The target is putative plastid-lipid-associated protein 11, a chloroplast protein from Triticinae, and the sequence used here may cover only one domain. Its binding site combines strands rich in hydrophobic side chains with a helical stretch and loops bearing aromatic and charged residues.

Target sequence: MASGNKVKVTVVPNQIARGLETQSAPSRLADIVSCIDALAASAPDADTVSDAAKLSGTWRLLWTTEQEQLFIVRNAPTFRTAAGDVLQVIDVPGGSLNNVITFPPSGAFVVNGSIEIQPPQRVNFRFTRAMLKGGNWEVPFPPFGKGWFDTVYLDDEIRVAKDIRGDYLVVERAPYSWNG

Starting design, a 75-residue minibinder: DEEEEEREAFLDEFRDRVREVLDRSSPDDEDERDEILAFALIAVIFVDFSTEPVSPAERRAFLEEVIARLEAVLL

Predicted starting complex, target first:
């Protein structure tokens, strides 16, 4: 059945701009979605969330259907900026999830949240704080939003999720740790 | 496409509001001002990110809170 390696080979490299190519090529989008759905169907009861050490880490975006991420990629040059890595930092022992969009060299949008693990595959979350940071400034944003995602596949390198909005997320374990 | 037009109008309004705050503040560095504007626009887009859908009223309230926080920090 489809494995994390097959999903990784099918998904374009982790640059956020490659998501726009997927959206512009309906057959590639359908292929990726079909691969993810087959992966989910092959082990719908797999416990992907109880191993705290495996779920925890800095995860870097490879591919998504979320329109907000695609909008950022499409419009970054117009904003005179370029998004860097898009990260999801999970700390299961600490009960936290932080969504991060980096804007090199020193900018970031950081959304802090709390999580609740609901085996076999669900992570519930609630955002508690957000901060927009530049080189010499920070602006706190109000906390917003709660939701969940189901982790339909997890290995040491790849995590695949489907969320409450029906969107897909494919992430790889980053070659570095985000520390804030 | 109606969704795209609505999103663009919201972003245009937000951009204009942030620019007004920046014009009233003292940052002399044009690149810093553009960076803040770009990041603020991106942050507003994230109100719908991976979460339960928000109502138009909730989206409006979020925008006003962000503007108020920018004013408090920059002015």
């Amino acid at each position: 059945m489809a494995s994390g390696n097959k999903v990784k080979v099918t998904v374009v490299p982790n640059q956020i701009a490659r998501g726009l190519e997927t959206q512009s090529a309906p057959s590639r989008l359908a292929d990726i979605v079909s691969c993810i759905d087959a992966l989910a169907a092959s082990a719908p009861d797999a416990d992907t969330v109880s191993d705290a050490a495996k779920l925890s880490g800095t995860w870097r975006l490879l591919w998504t259907t979320e329109q907000e991420q695609l909008f950022i990629v499409r419009n970054a040059p117009t904003f005179r900026t370029a998004a860097g890595d898009v990260l999801q930092v999970i700390d299961v022992p600490g009960g936290s999830l932080n969504n991060v969009i980096t804007f090199p060299p020193s900018g970031a949008f950081v959304v802090n949240g709390s999580i609740e693990i609901q085996p076999p595959q669900r992570v519930n979350f609630r955002f508690t704080r957000a901060m927009l940071k530049g080189g010499n400034w920070e602006v706190p944003f109000p906390p917003f939003g709660k939701g969940w995602f189901d982790t339909v596949y997890l290995d040491d390198e790849i995590r695949v999720a489907k969320d409450i909005r029906g969107d897909y997320l494919v992430v790889e374990r980053a070659p570095y740790s985000w520390n804030g | 496409d109606e969704e795209e037009e609505e999103r663009e109008a919201f972003l245009d309004e937000f951009r204009d509001r942030v620019r007004e705050v920046l014009d009233r503040s003292s940052p002399d560095d044009e690149d810093e001002r553009d960076e803040i504007l770009a990041f603020a626009l991106i942050a507003v887009i994230f109100v719908d990110f991976s979460t339960e859908p928000v109502s138009p009223a909730e989206r409006r309230a979020f925008l006003e809170e962000v503007i108020a926080r920018l004013e408090a920090v920059l002015l």

All structures and binding effects described here are computed, not measured. Each step alters the current lead, the best design so far. Initially that is the starting design, which has no reliable placement on the target.

## Step 1: Ala40Lys

Ala40Lys, in the binder's second helix, ranks worse and is dropped. Neither version docks convincingly, so contacts cannot explain the difference.

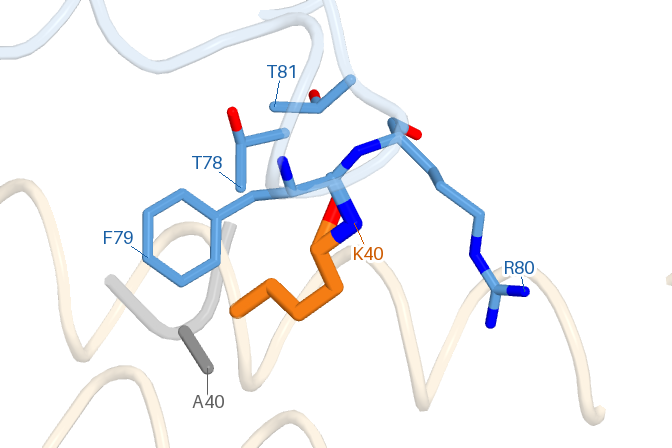
Ala40Lys, with the old binder overlaid on the new pose, shows the old side chain in gray, the new in orange, and target Thr78, Phe79, Arg80 and Thr81 in blue. Dashes in these pictures mark polar contacts in a single prediction; the text follows the consensus of the predictions, so the two can differ.

## Step 2: Asp48Gln

Asp48Gln, at the end of the second helix, leaves the ranking about the same. The glutamine only grazes target Phe144, and the starting design remains the current lead.

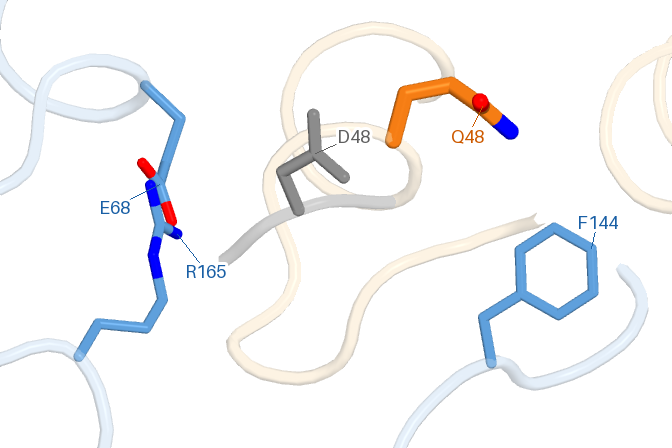
Asp48Gln is shown with target Glu68, Phe144 and Arg165.

## Step 3: Ala38Ser, Phe39Met and Leu70Ile

Together, Ala38Ser, Phe39Met and Leu70Ile are predicted to bind far better, and all are carried forward. The binder now has a defined placement. On its second helix, Ser38 rests against target Phe79 and hydrogen-bonds to the backbone of target Arg80, while Met39 nestles among target Phe103, Leu132 and Trp137. Ile70, on the third helix, just brushes target Val139. Flexible methionine may fit this hydrophobic patch better than a rigid ring, but the three contributions cannot be separated.

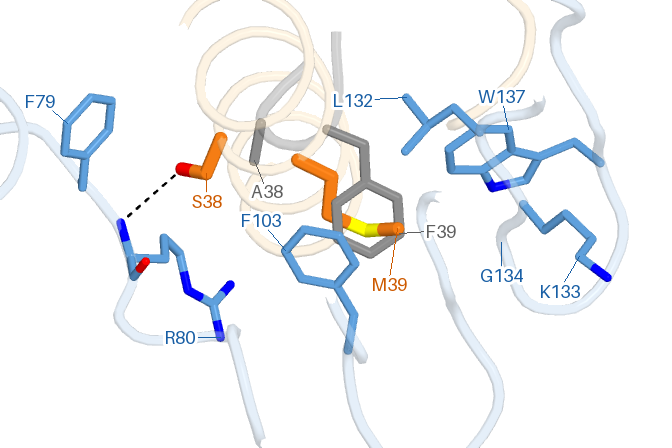
Phe39Met and Ala38Ser appear with target Phe79, Arg80, Phe103, Leu132 and Trp137.

## Step 4: Ser38Gly, Asp48Pro and Glu52Ser

The combination of Ser38Gly, Asp48Pro and Glu52Ser ranks about level with the current lead and is not kept. Gly38 loses the hydrogen bond to target Arg80, and Pro48 the backbone bond to target Arg165. In the following binder loop, Ser52 retains the backbone pairing with target Lys146 and adds another hydrogen bond to it. Binder Phe46 gains packing with target Gln69, Val86 and Val100, so gains and losses may cancel.

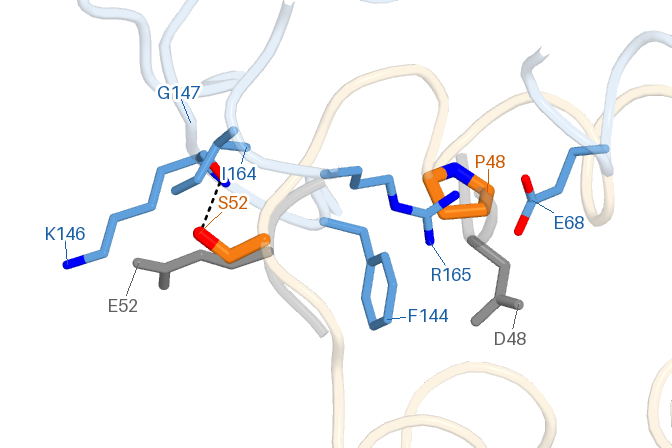
Glu52Ser and Asp48Pro are drawn with target Glu68, Phe144, Lys146, Ile164 and Arg165.

## Step 5: Val66Ile

The calculation disfavors Val66Ile in the third helix, so valine stays. Both side chains lie against target Phe141 and Pro142, leaving no obvious local explanation. Elsewhere, binder Asp48 loses its bond to target Arg165 and binder Thr51 leaves target Phe127, hinting that the extra bulk nudges the binder.

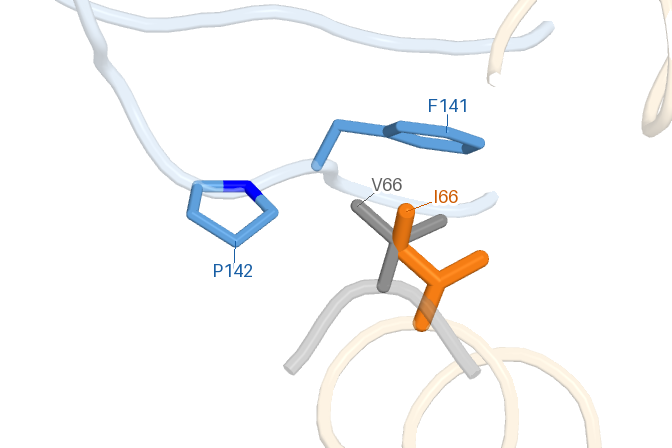
Val66Ile is shown beside target Phe141 and Pro142.

## Step 6: Asp48Glu

Asp48Glu makes little difference to predicted binding and is set aside. The charge is unchanged, and the hydrogen bond to target Arg165 survives, plausibly because it uses the binder's backbone.

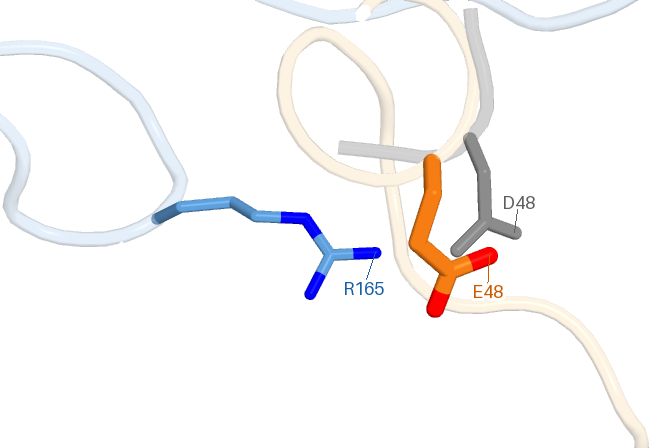
Asp48Glu appears with target Arg165.

## Step 7: Ala43Lys

With Ala43Lys, the design ranks far worse, and alanine is retained. This second-helix alanine sits against target Phe109 and Phe141, whereas the lysine variant has no dependable pose. A long, charged side chain probably cannot be accommodated against those rings.

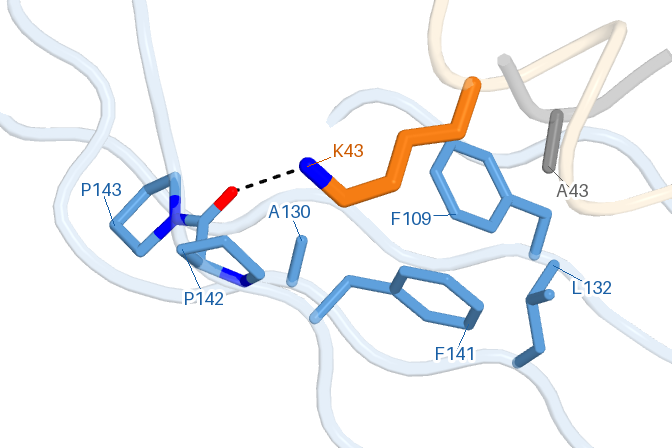
Ala43Lys is drawn with target Phe109, Ala130, Leu132 and Phe141.

## Step 8: Phe62Ser

Phe62Ser is strongly disfavored by the calculation and is discarded. From the third helix, the phenylalanine covers target Pro142 and Phe144, while serine makes no lasting contact. Aromatic rings pack well against proline and other rings, and losing that nonpolar surface is the likely cost.

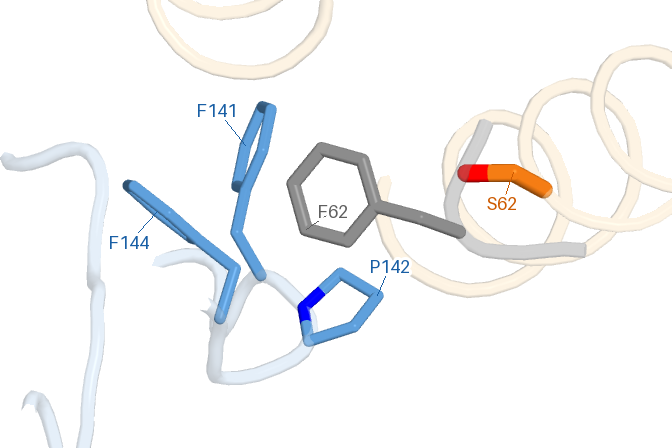
Phe62Ser is shown with target Phe141, Pro142 and Phe144.

## Step 9: Ala43Met

The Ala43Met variant is predicted to bind far worse and is dropped. Alanine's fit against target Phe109 and Phe141 again gives way to an uncertain placement. Since hydrophobic methionine fares as poorly as lysine, size appears to be the shared problem.

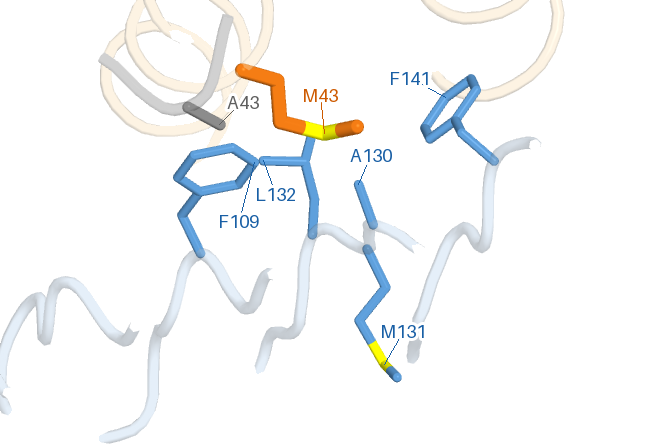
Ala43Met appears with target Phe109, Ala130, Met131, Leu132 and Phe141.

## Step 10: Leu74Phe

Leu74Phe, near the end of the third helix, ranks better and joins the current lead. Leucine has no consistent target partner, but phenylalanine reaches target Trp137. The larger ring probably helps by extending the hydrophobic patch that binder Met39 already occupies.

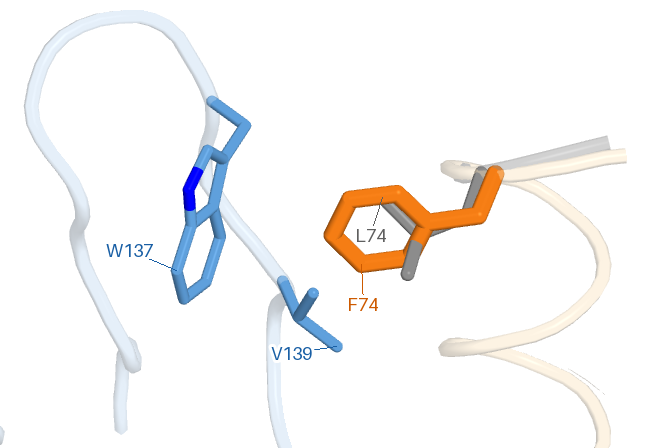
Leu74Phe is drawn beside target Trp137 and Val139.

## Step 11: Phe46Trp

Predicted binding is essentially unchanged by Phe46Trp in the second helix, so phenylalanine stays. Tryptophan preserves the contacts with target strand residues Asn99, Ile101 and Val111 and adds target Glu68, Phe127 and Phe144. There seems to be room for a bigger ring, but touching more residues does not ensure a better rank.

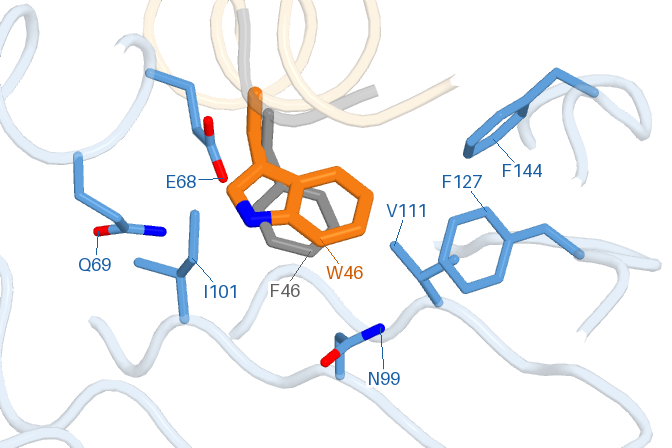
Phe46Trp is shown with target Glu68, Asn99, Ile101, Val111, Phe127 and Phe144.

## Step 12: Phe49Leu

Phe49Leu, in the loop between the second and third helices, ranks about the same and is not adopted. Leucine still meets target Gln67 and Glu68, although the backbone hydrogen bond to target Arg165 disappears. That packing apparently needs no aromatic ring.

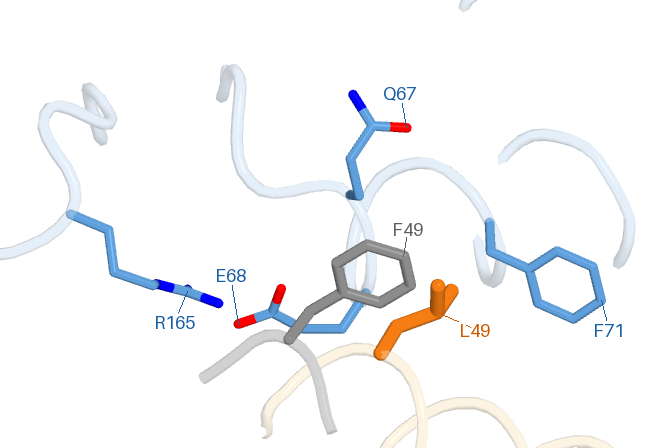
Phe49Leu appears with target Gln67, Glu68, Phe71 and Arg165.

## Step 13: Thr51Tyr

The calculation is roughly indifferent to Thr51Tyr in the same loop, and the current lead stands. Threonine touches target Phe127, Gly145 and Lys146 and bonds through its backbone to target Arg165, while tyrosine finds no stable partner. Binder Asp48 and Glu52 also lose their backbone bonds to the target. Although binder Ser50 picks up target Phe144, the contacts do not explain why these losses cost so little.

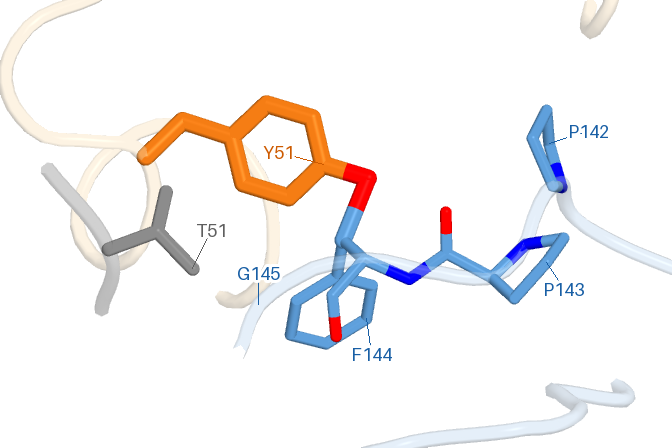
Thr51Tyr, with the old binder overlaid on the new pose, is shown with target Pro142, Pro143, Phe144 and Gly145.

## Step 14: Asp34Tyr, Phe49Ser and Arg69Tyr

Combining Asp34Tyr, Phe49Ser and Arg69Tyr ranks far worse, and none is kept. In the current lead, second-helix Asp34 lies against target Arg80, and binder Phe49 against target Gln67 and Glu68. Third-helix Arg69 hydrogen-bonds to the backbone of target Pro140 and Phe141. The variant cannot be placed reliably, perhaps because separate parts of the interface are disturbed at once, but no single change can be blamed.

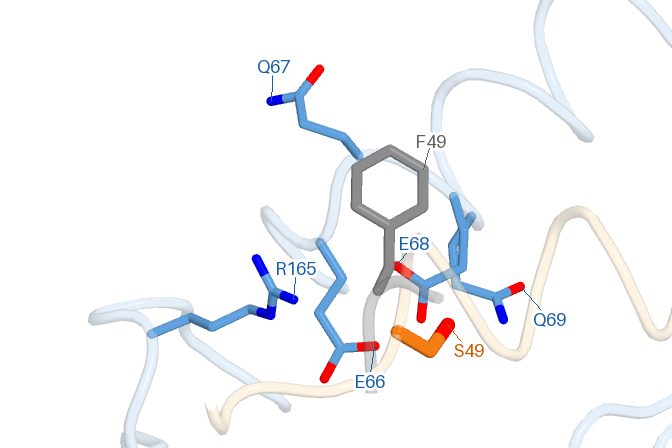
Phe49Ser, with the variant overlaid on the earlier design's pose, is drawn with target Glu66, Gln67, Glu68, Gln69 and Arg165.

## Step 15: Ile42Gln

Ile42Gln, in the second helix, is favored by the calculation and enters the current lead. Glutamine keeps isoleucine's packing with target Ile72, Phe79 and Phe103, gives up target Ile101, and hydrogen-bonds to the backbone of target Thr81. Its nonpolar stem and polar tip likely suit this border between hydrophobic side chains and accessible backbone.

Other shifts may contribute. Binder Ser38 also bonds to the backbone of target Thr81, and first-helix Arg7 forms a salt bridge with target Glu68, while binder Phe49 loses its earlier contacts.

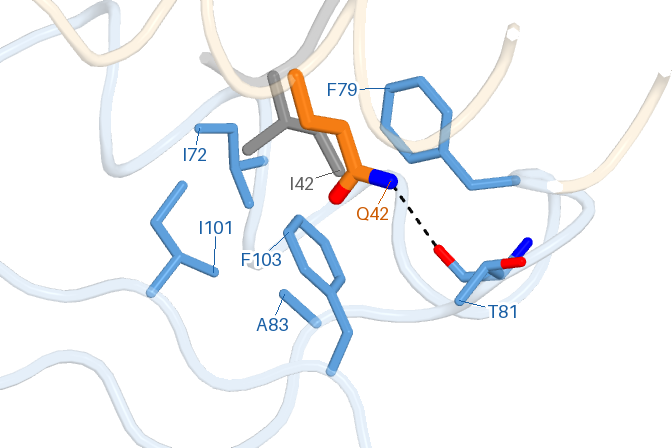
Ile42Gln appears with target Ile72, Phe79, Thr81, Ile101 and Phe103.

## Step 16: Met39Leu, Gln42Thr and Glu65Phe

A variant with Met39Leu, Gln42Thr and Glu65Phe is predicted to bind far worse and is discarded. Leu39 keeps the hydrophobic partners but loses target Thr81, and Thr42 loses both target Phe79 and the bond to Thr81. On the third helix, Phe65 adds target Phe141 to the existing Pro142 contact. The pose shifts, breaking the binder's Arg7 salt bridge and its Ser38 bond to target Thr81. Shorter side chains may loosen the hold on that target loop, though the changes are not tested separately.

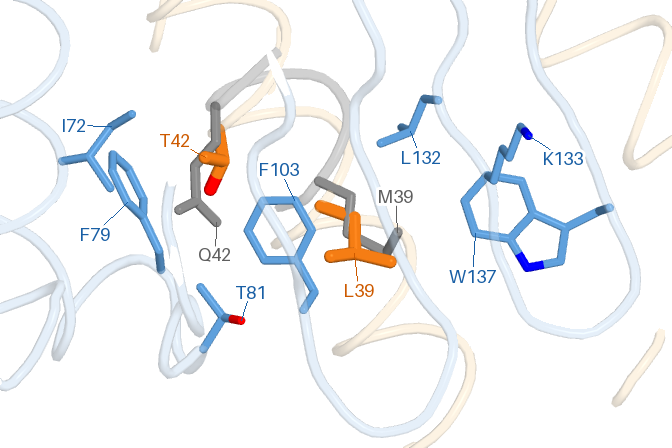
Met39Leu and Gln42Thr are shown with target Ile72, Phe79, Thr81, Phe103, Leu132 and Trp137.

## The resulting design

The best design carries Ala38Ser, Phe39Met, Ile42Gln, Leu70Ile and Leu74Phe. It ranks far better than the start, and its interface is predicted with confidence.

Final sequence: DEEEEEREAFLDEFRDRVREVLDRSSPDDEDERDEILSMALQAVIFVDFSTEPVSPAERRAFLEEVIARIEAVFL

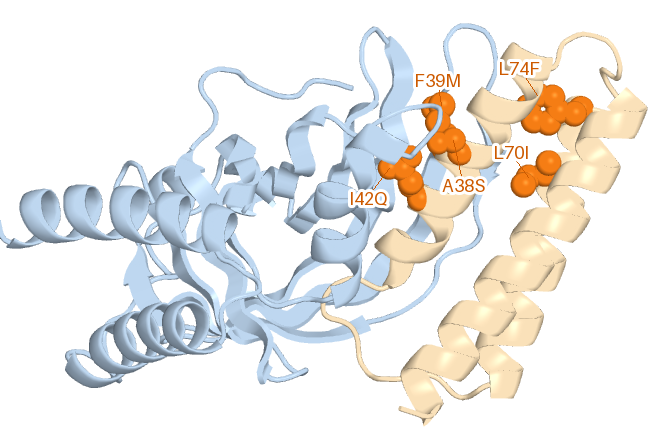
The final complex shows the target in pale blue and the binder in pale orange, with side chains that differ from the start as orange spheres.

For this target, the predictions favor a hydrophobic core with polar edges. On the binder's second helix, Phe46 lies on the target's strands, Met39 meets target Phe103, Leu132 and Trp137, and a small Ala43 fits against target Phe109 and Phe141. Polar Ser38 and Gln42 bond to the target backbone at Arg80 and Thr81. On the third helix, aromatic Phe62 and compact Val66 cover the target loop around Pro142, binder Arg69 bonds to its backbone, and aromatic Phe74 reaches target Trp137.

The calculations tolerate the changes tried at binder positions 46, 48, 51 and 52, and leucine at 49, without rewarding them. They disfavor long side chains at 43, serine at 62, isoleucine at 66 and, in the starting design, lysine at 40. The combined replacements tried at 34, 49 and 69, and at 39, 42 and 65, are also predicted to weaken binding sharply.